The target is a DUF2541 family protein from Alphaproteobacteria. The site on it combines stretches of β-strand with neighbouring loops, and the binder is a nanobody. All structures here are modelled, so every effect on binding is a prediction rather than a measurement.

Target sequence: MHLKRAAVLVGALGLAALAAQPSFARDRGPDHWEQLGCQKVGFLVDRDVIRVGRRDGKFSAIRLEVSGNTVFMNDLRVVYGNGAPDDIAVRSEIRDGGQTRALDLKGRGERVIDRIEMTYRAKPNFKGSAKVCVMGLT

Starting nanobody: QVQLQESGGGLVQAGGSLRLSCAASGSTFSIKEMGWYRQAPGKEREFVAAIDRDGSTLYADSVKGRFTISRDNAKNTVYLQMNSLKPEDTAVYYCAVINRLDDFKDYWGQGTQVTVSS

Here is the predicted structure of the unmutated complex.
């Protein structure tokens, strides 16, 4: 039984009956991924920064999504709101249309991200530049 | 927001040299990487060379040692010096630019013909 949140359902203390709603483990909808930013990737190894900042909230993980061409990742670093760095291991090759697994951030729970630093290049072929988007899990 | 103008193509004998230029105009301060591609008749477009703002370069294996890419940041111009030209270098050469802004579109020139006779 679902009750409106304002329904003071709490008063159904100990009464199983009505359908009092047991306190379900919150039904987890799909994970919510927020785009933190995207960068173009050229053919030369380059270092790019996605500035996130405190206004975008807190995150428990990130994920990289690649389109346009294949990307070779040399380095992935998250800098947290307190300035602490986190060098995240990620597979070096991410194909066009591919993505990484969820990459957990350090610590318990969610963290504020100041910026994401990437060193990478795209495969030098006729497809041109790649796009890397960083997604944050809330 | 970036326009590209190529020049310097033409007809040259095998073993000869040409210098291509590509001038960028418009929103040029955000240009990340400039480069050259080429397309021979009946073939797919292929990468030739690229240069970033710091002057680092990358070349296709087929042109290493013969071609040199350079840029003049003050003029927003990229050059391709092509030496020891071979008939297989015959193609339309395209300038390309990668912009740093959230504009995820690559910019291409109109192309300039290079023909190397044997």
């Amino acid at each position: 039984m679902h009750l409106k949140r304002a329904a003071v359902l709490v008063g159904a203390l100990g009464l199983a009956a009505l359908a009092a709603q047991p306190s379900f483990a919150r039904d987890r909808g799909p994970d919510h991924w927020e785009q933190l930013g995207c960068q173009k990737v050229g053919f030369l190894v380059d270092r790019d920064v996605i500035r996130v900042g405190r206004r975008d909230g807190k995150f428990s993980a990130i994920r990289l999504e690649v389109s346009g061409n294949t990307v070779f990742m040399n380095d992935l670093r998250v800098v947290y709101g307190n300035g602490a760095p986190d060098d995240i291991a990620v597979r070096s090759e991410i194909r066009d249309g591919g993505q990484t697994r969820a990459l957990d951030l350090k610590g318990r729970g969610e963290r504020v991200i100041d910026r994401i630093e990437m060193t990478y290049r795209a495969k030098p072929n006729f497809k041109g530049s790649a796009k890397v988007c960083v997604m944050g899990l809330t | 927001q970036v326009q590209l103008q190529e020049s310097g193509g033409g007809l040259v004998q095998a073993g000869g040299s040409l210098r291509l230029s590509c001038a960028a105009s418009g929103s040029t301060f955000s240009i990340k990487e400039m480069g050259w591609y080429r397309q021979a008749p009946g073939k797919e477009r292929e990468f030739v060379a690229a240069i970033d703002r710091d002057g680092s370069t990358l070349y296709a294996d087929s042109v290493k040692g013969r071609f040199t890419i350079s840029r003049d940041n003050a003029k927003n111009t990229v050059y391709l010096q092509m030496n020891s030209l071979k008939p297989e270098d015959t193609a339309v050469y395209y300038c390309a630019v990668i912009n740093r802004l959230d504009d995820f579109k690559d910019y291409w020139g109109q192309g300039t013909q290079v023909t190397v006779s044997s």

The target's strands present C38, Q39, V41 and the charged K40, D46, D48 and K131. One loop carries G42 and the hydrophobic F43, L44 and V45, while another carries P124, N125, F126, G128 and S129. Every edit is made in the nanobody, and each mutant is compared with the running best, initially the starting design.

We begin with L58T/F104Y. L58 in CDR2 lies against target F43, L44 and P124, and F104 in CDR3 covers target C38, Q39, K40 and K131. Predicted binding is greatly reduced. The mutant cannot be placed reliably on the target, so contacts offer no explanation, and neither edit can be singled out.

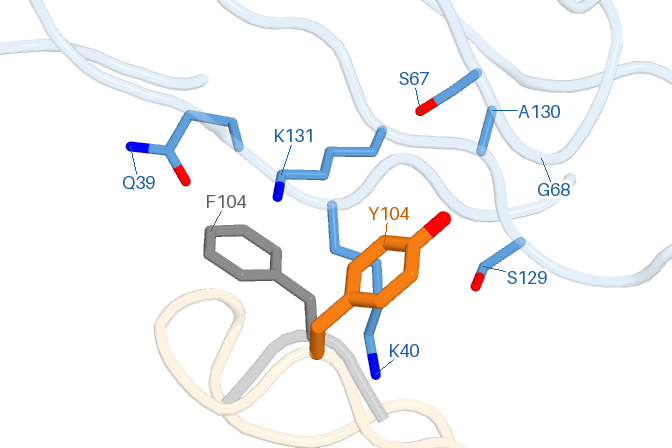
F104Y near target Q39, K40, S129 and K131, with the old side chain gray, the new one orange and target residues blue. Only one of the repeated predictions is pictured each time, with dashes for its possible hydrogen bonds; a bond that most other predictions lack is treated as absent in the text.

A50V enlarges a CDR2 alanine that only grazes target L44. The modelled interface improves, and this mutant becomes the running best. Valine reaches both F43 and L44 of the target, probably covering that hydrophobic loop more fully. Binder L58 gives up those same contacts, while binder E44 gains one with target F126.

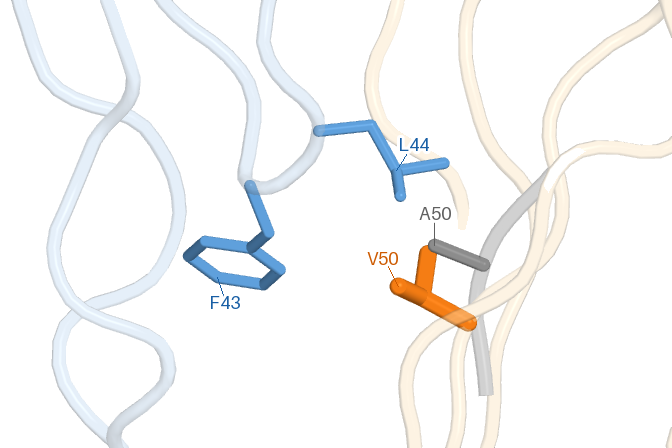
A50V beside target F43 and L44.

S56R replaces a CDR2 serine resting on target L44. The edit is predicted to strengthen binding and is carried forward with V50. Arginine keeps the L44 contact and adds a hydrogen bond to the backbone of target V45. Its length probably lets the nonpolar stem pack while the tip reaches a backbone carbonyl.

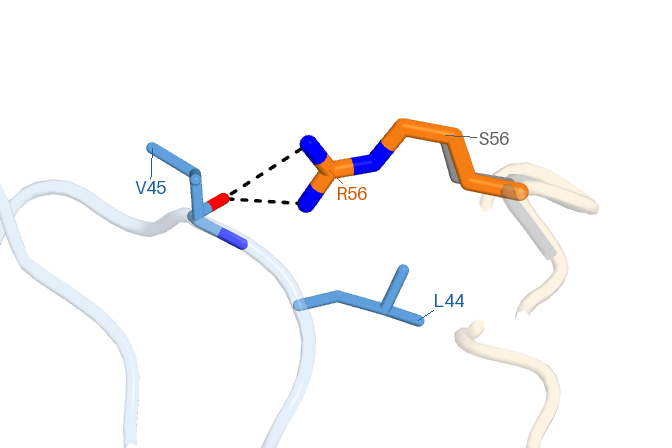
S56R beside target L44 and V45.

F104G removes the ring that covers target C38, Q39, K40 and K131. It is predicted to be neutral and is not kept. Glycine makes a backbone hydrogen bond to target K40, while binder K105 loses its own and binder I98 leaves K40. The ring may contribute less than its broad contact suggests.

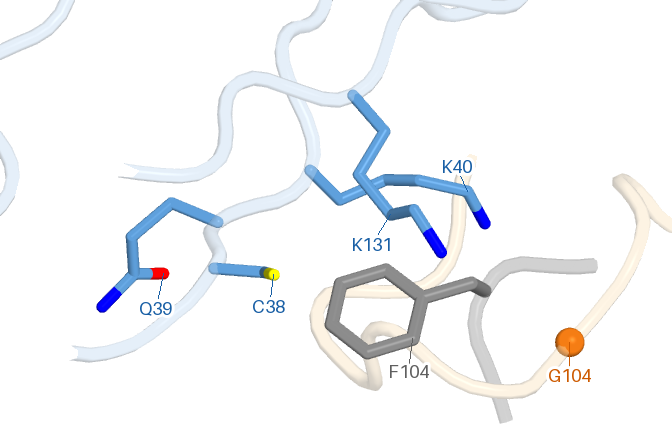
F104G with target C38, Q39, K40 and K131.

E33M alters a CDR1 glutamate that touches target G42 and L44 and hydrogen-bonds to the backbone of F43 and L44. The mutant underperforms in silico, so E33 stays. Methionine lies against all three residues but makes none of those bonds, and binder N99 loses a backbone bond to target K40. Even this hydrophobic loop apparently needs a polar partner for its backbone.

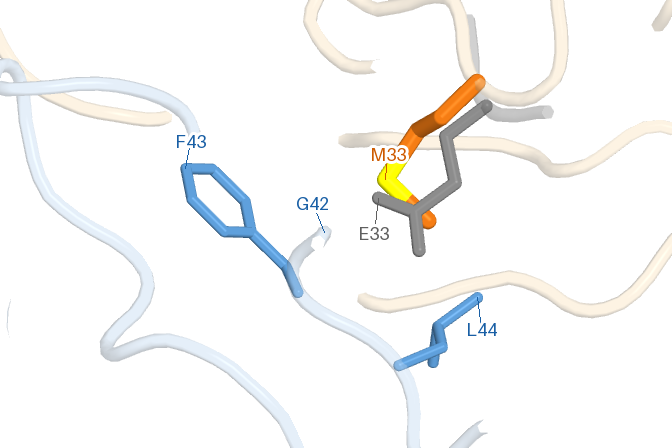
E33M with target G42, F43 and L44.

D52T changes a CDR2 aspartate that sits against target L44. The edit is predicted to be deleterious and is dropped. Threonine still touches L44, but binder E33 no longer does. The β-branched side chain may disturb the packing around this leucine.

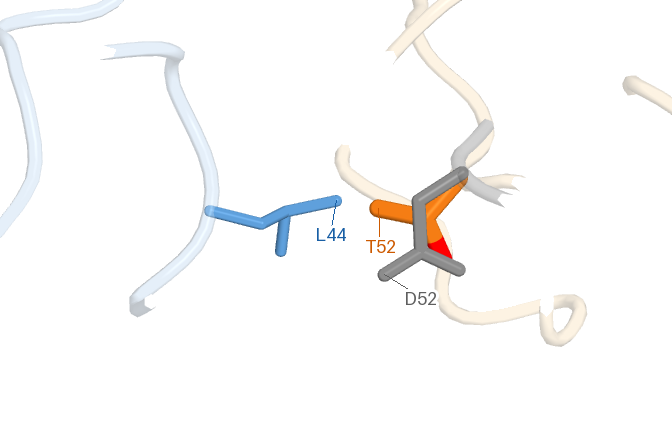
D52T beside target L44.

D106S replaces a CDR3 aspartate that forms a salt bridge with target K40 and hydrogen bonds with target S129. The modelled interface deteriorates sharply. Serine holds no lasting contact, and although binder Y37 takes over from F47 at target N125, binder K32 and I98 lose packing too. The short, uncharged side chain probably cannot hold CDR3 in place as aspartate does.

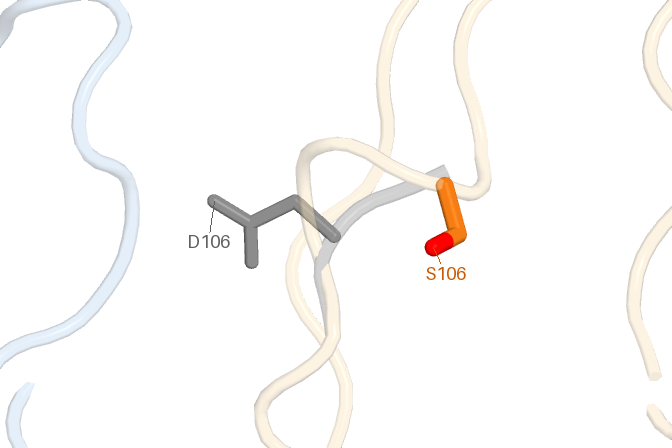
D106S, with the old binder laid onto the new pose and no target residue near enough to draw.

F104Y/K105R changes both the ring over target C38, Q39, K40 and K131 and the adjacent lysine, whose backbone bonds to K40. Predicted binding is essentially unchanged, and the running best stands. Y104 takes over the backbone bond, R105 has no stable contact, and binder R100 loses its salt bridges to target D46 and D48. Tyrosine being tolerated here points toward L58T as the trouble in the first mutant, without proving it.

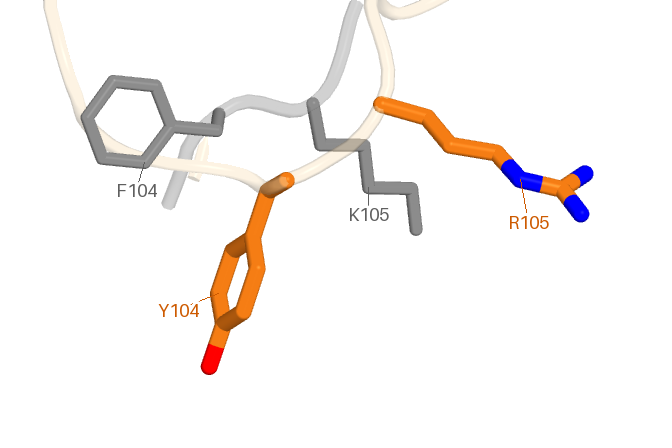
F104Y/K105R, with the old binder laid onto the new pose and no target residue near enough to draw.

F104N puts a small amide in place of the same ring on the target's strands. This edit is predicted to be neutral and is not adopted. Asparagine hydrogen-bonds to target K131, while the binder loses the R100 salt bridges and the I98 contact with target K40. Gains and losses may cancel, or may all be minor.

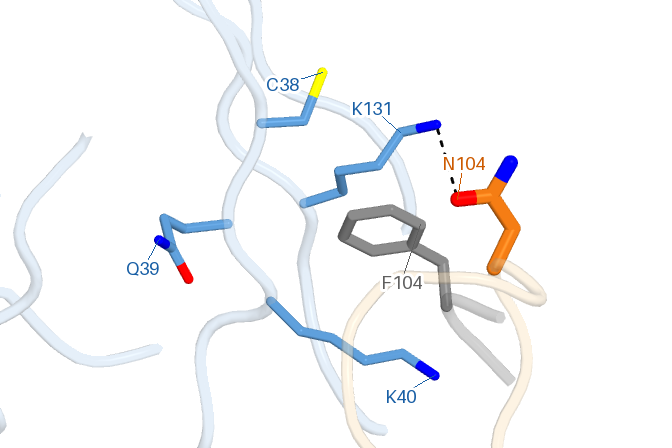
F104N with target C38, Q39, K40 and K131.

K32T/F104D swaps that ring for an acid and removes a CDR1 lysine that forms salt bridges with target D46 and D48. In silico the mutant roughly matches the running best, which stays. T32 makes no steady contact, D104 pairs with target K131, and binder D102 gains a backbone bond to target K40. The new salt bridge might offset those lost, but the edits are not tested separately.

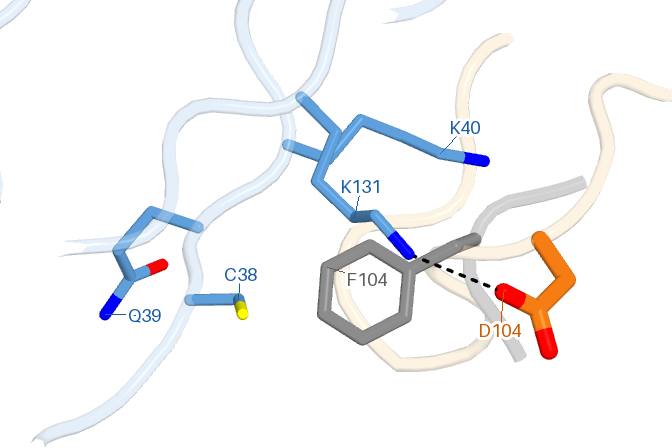
F104D with target C38, Q39, K40 and K131.

F104T places a short, branched residue where phenylalanine meets target C38, Q39, K40 and K131. Predicted binding is about the same, and F104 remains. Threonine has no persistent contact, the clearest sign so far that the interface depends little on this side chain.

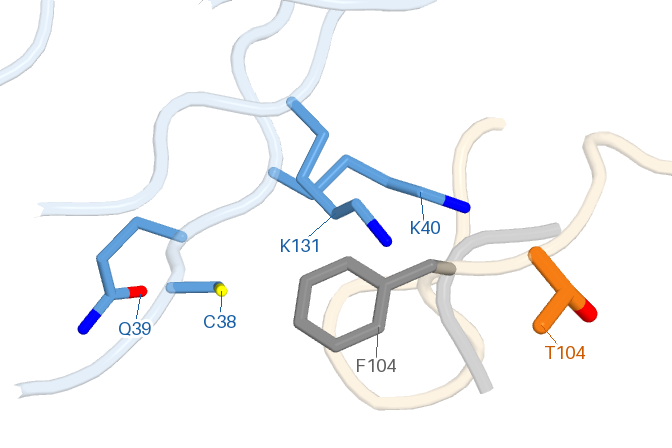
F104T with target C38, Q39, K40 and K131.

K32W puts a bulky aromatic in place of the lysine paired with target D46 and D48. It is predicted to weaken binding greatly. Tryptophan only brushes D46, and binder I98 and F104 lose contact with target K40 and C38, respectively. Since threonine is tolerated here alongside F104D, bulk may matter in addition to the lost charge.

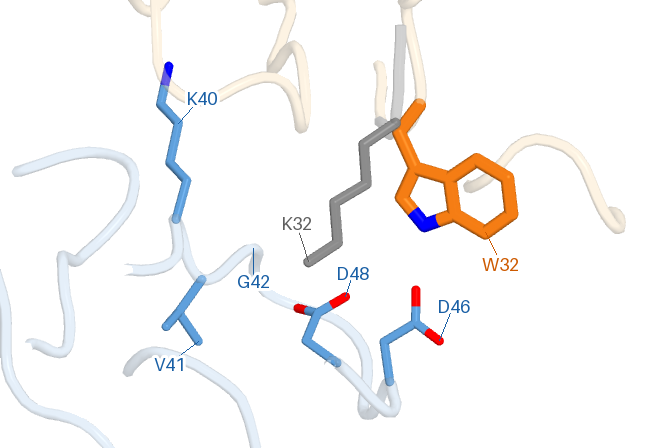
K32W with target K40, V41, G42, D46 and D48.

L58M changes a leucine that, in the running best, touches only target P124. Predicted binding is reduced, so leucine stays. Methionine keeps P124 and adds target F43, so the contacts do not explain the result. Ordering a more flexible side chain is one possible cost.

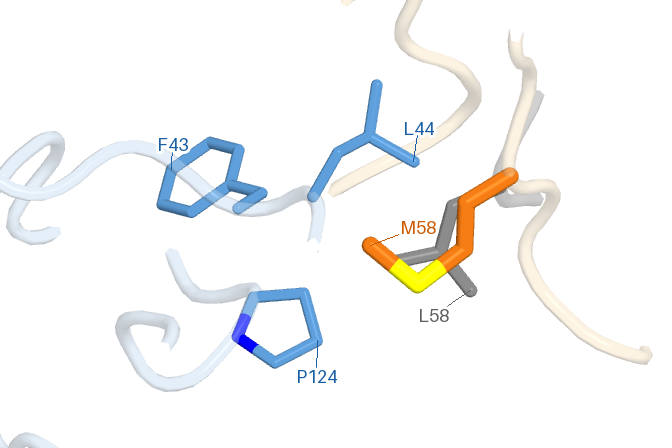
L58M with target F43, L44 and P124.

V50A/D52S shrinks both the valine on target F43 and L44 and the aspartate on L44. The mutant outperforms the running best in silico and replaces it, retaining R56. A50 and S52 only skim the loop, but binder L58 regains target F43 and L44, and binder N99 meets target V41, while binder K32 and I98 lose some packing. The smaller pair may let the loop settle against L58. Since valine beats alanine when D52 is present, the preference at 50 may depend on 52, though D52S is not tested with V50.

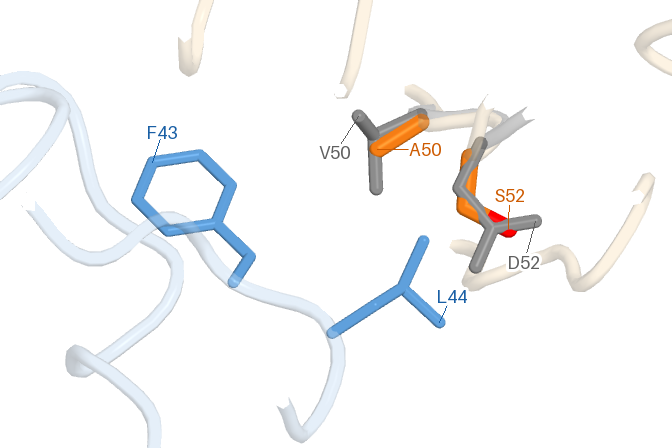
V50A/D52S beside target F43 and L44.

S52K/F104G lengthens the serine that skims target L44 and removes the ring from target C38, Q39, K40 and K131. The pair is predicted to be neutral and is not kept. K52 lies along L44 and forms a salt bridge with target D46, and G104 takes over the backbone bond to K40. Binder R56 loses its L44 contact, perhaps cancelling the gain.

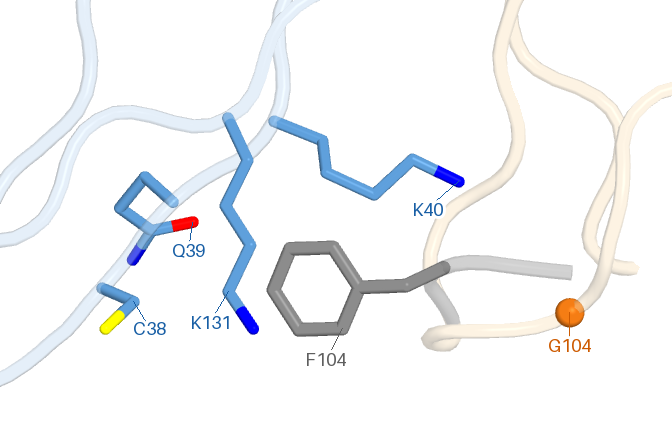
F104G with target C38, Q39, K40 and K131.

A50P replaces the alanine lightly touching target F43 and L44. It is predicted to be strongly deleterious. Proline contacts both residues, but binder Y37, R56 and L58 lose target F126, L44 and F43, respectively. Proline restricts the backbone and lacks an amide hydrogen, so it probably distorts the strand supporting CDR2 in a way valine does not.

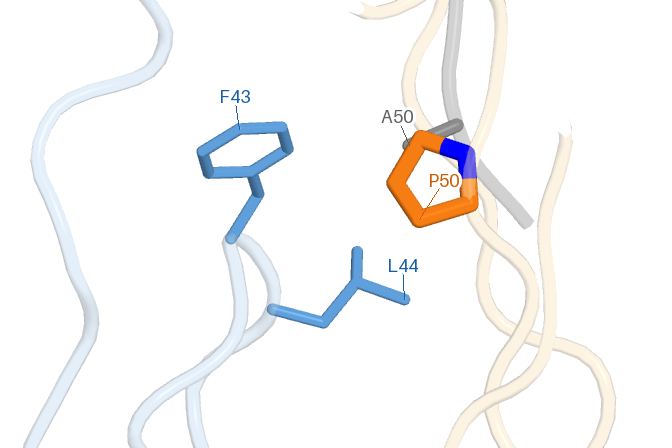
A50P beside target F43 and L44.

L58F enlarges the leucine now lying against target F43, L44 and P124. The mutant underperforms in silico by a wide margin. Phenylalanine keeps L44 and P124 but loses F43. Binder K32 and I98 gain contacts, while Y37 leaves target F126 and N99 leaves target V41, suggesting that the ring shifts how the whole nanobody sits.

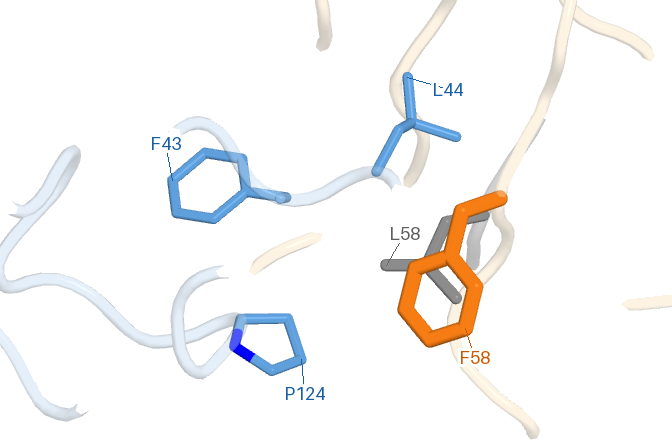
L58F with target F43, L44 and P124.

The overall best is therefore the starting design with D52S/S56R, position 50 having returned to alanine. Its predicted binding is far better than at the start, and its interface is modelled with confidence.

Final nanobody: QVQLQESGGGLVQAGGSLRLSCAASGSTFSIKEMGWYRQAPGKEREFVAAISRDGRTLYADSVKGRFTISRDNAKNTVYLQMNSLKPEDTAVYYCAVINRLDDFKDYWGQGTQVTVSS

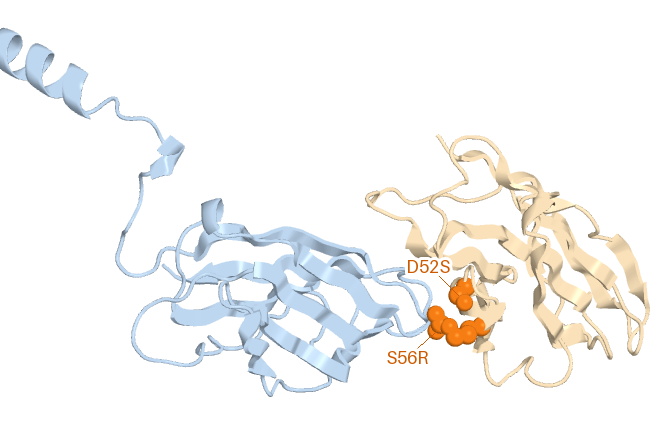
The whole final complex, with the target pale blue, the binder pale orange and the side chains changed by D52S/S56R as orange spheres.

The predictions favor a binder that fits closely around target F43 and L44 and also hydrogen-bonds to that loop's backbone. In the nanobody, glutamate at 33 and arginine at 56 supply the bonds, leucine at 58 supplies packing, and alanine at 50 with serine at 52 appears to leave suitable room. Framework Y37, E44 and F47, never edited, extend the interface over target P124, N125 and F126.

Toward the target's charged strands, the predictions favor lysine at binder position 32, facing target D46 and D48. They also favor aspartate over serine at 106, although D106 is not among the final model's contacts. Position 104 accepts many side chains without predicted gain. The edits to avoid are tryptophan at 32, methionine at 33, proline at 50, threonine at 52 (at least beside V50), and methionine, phenylalanine or probably threonine at 58.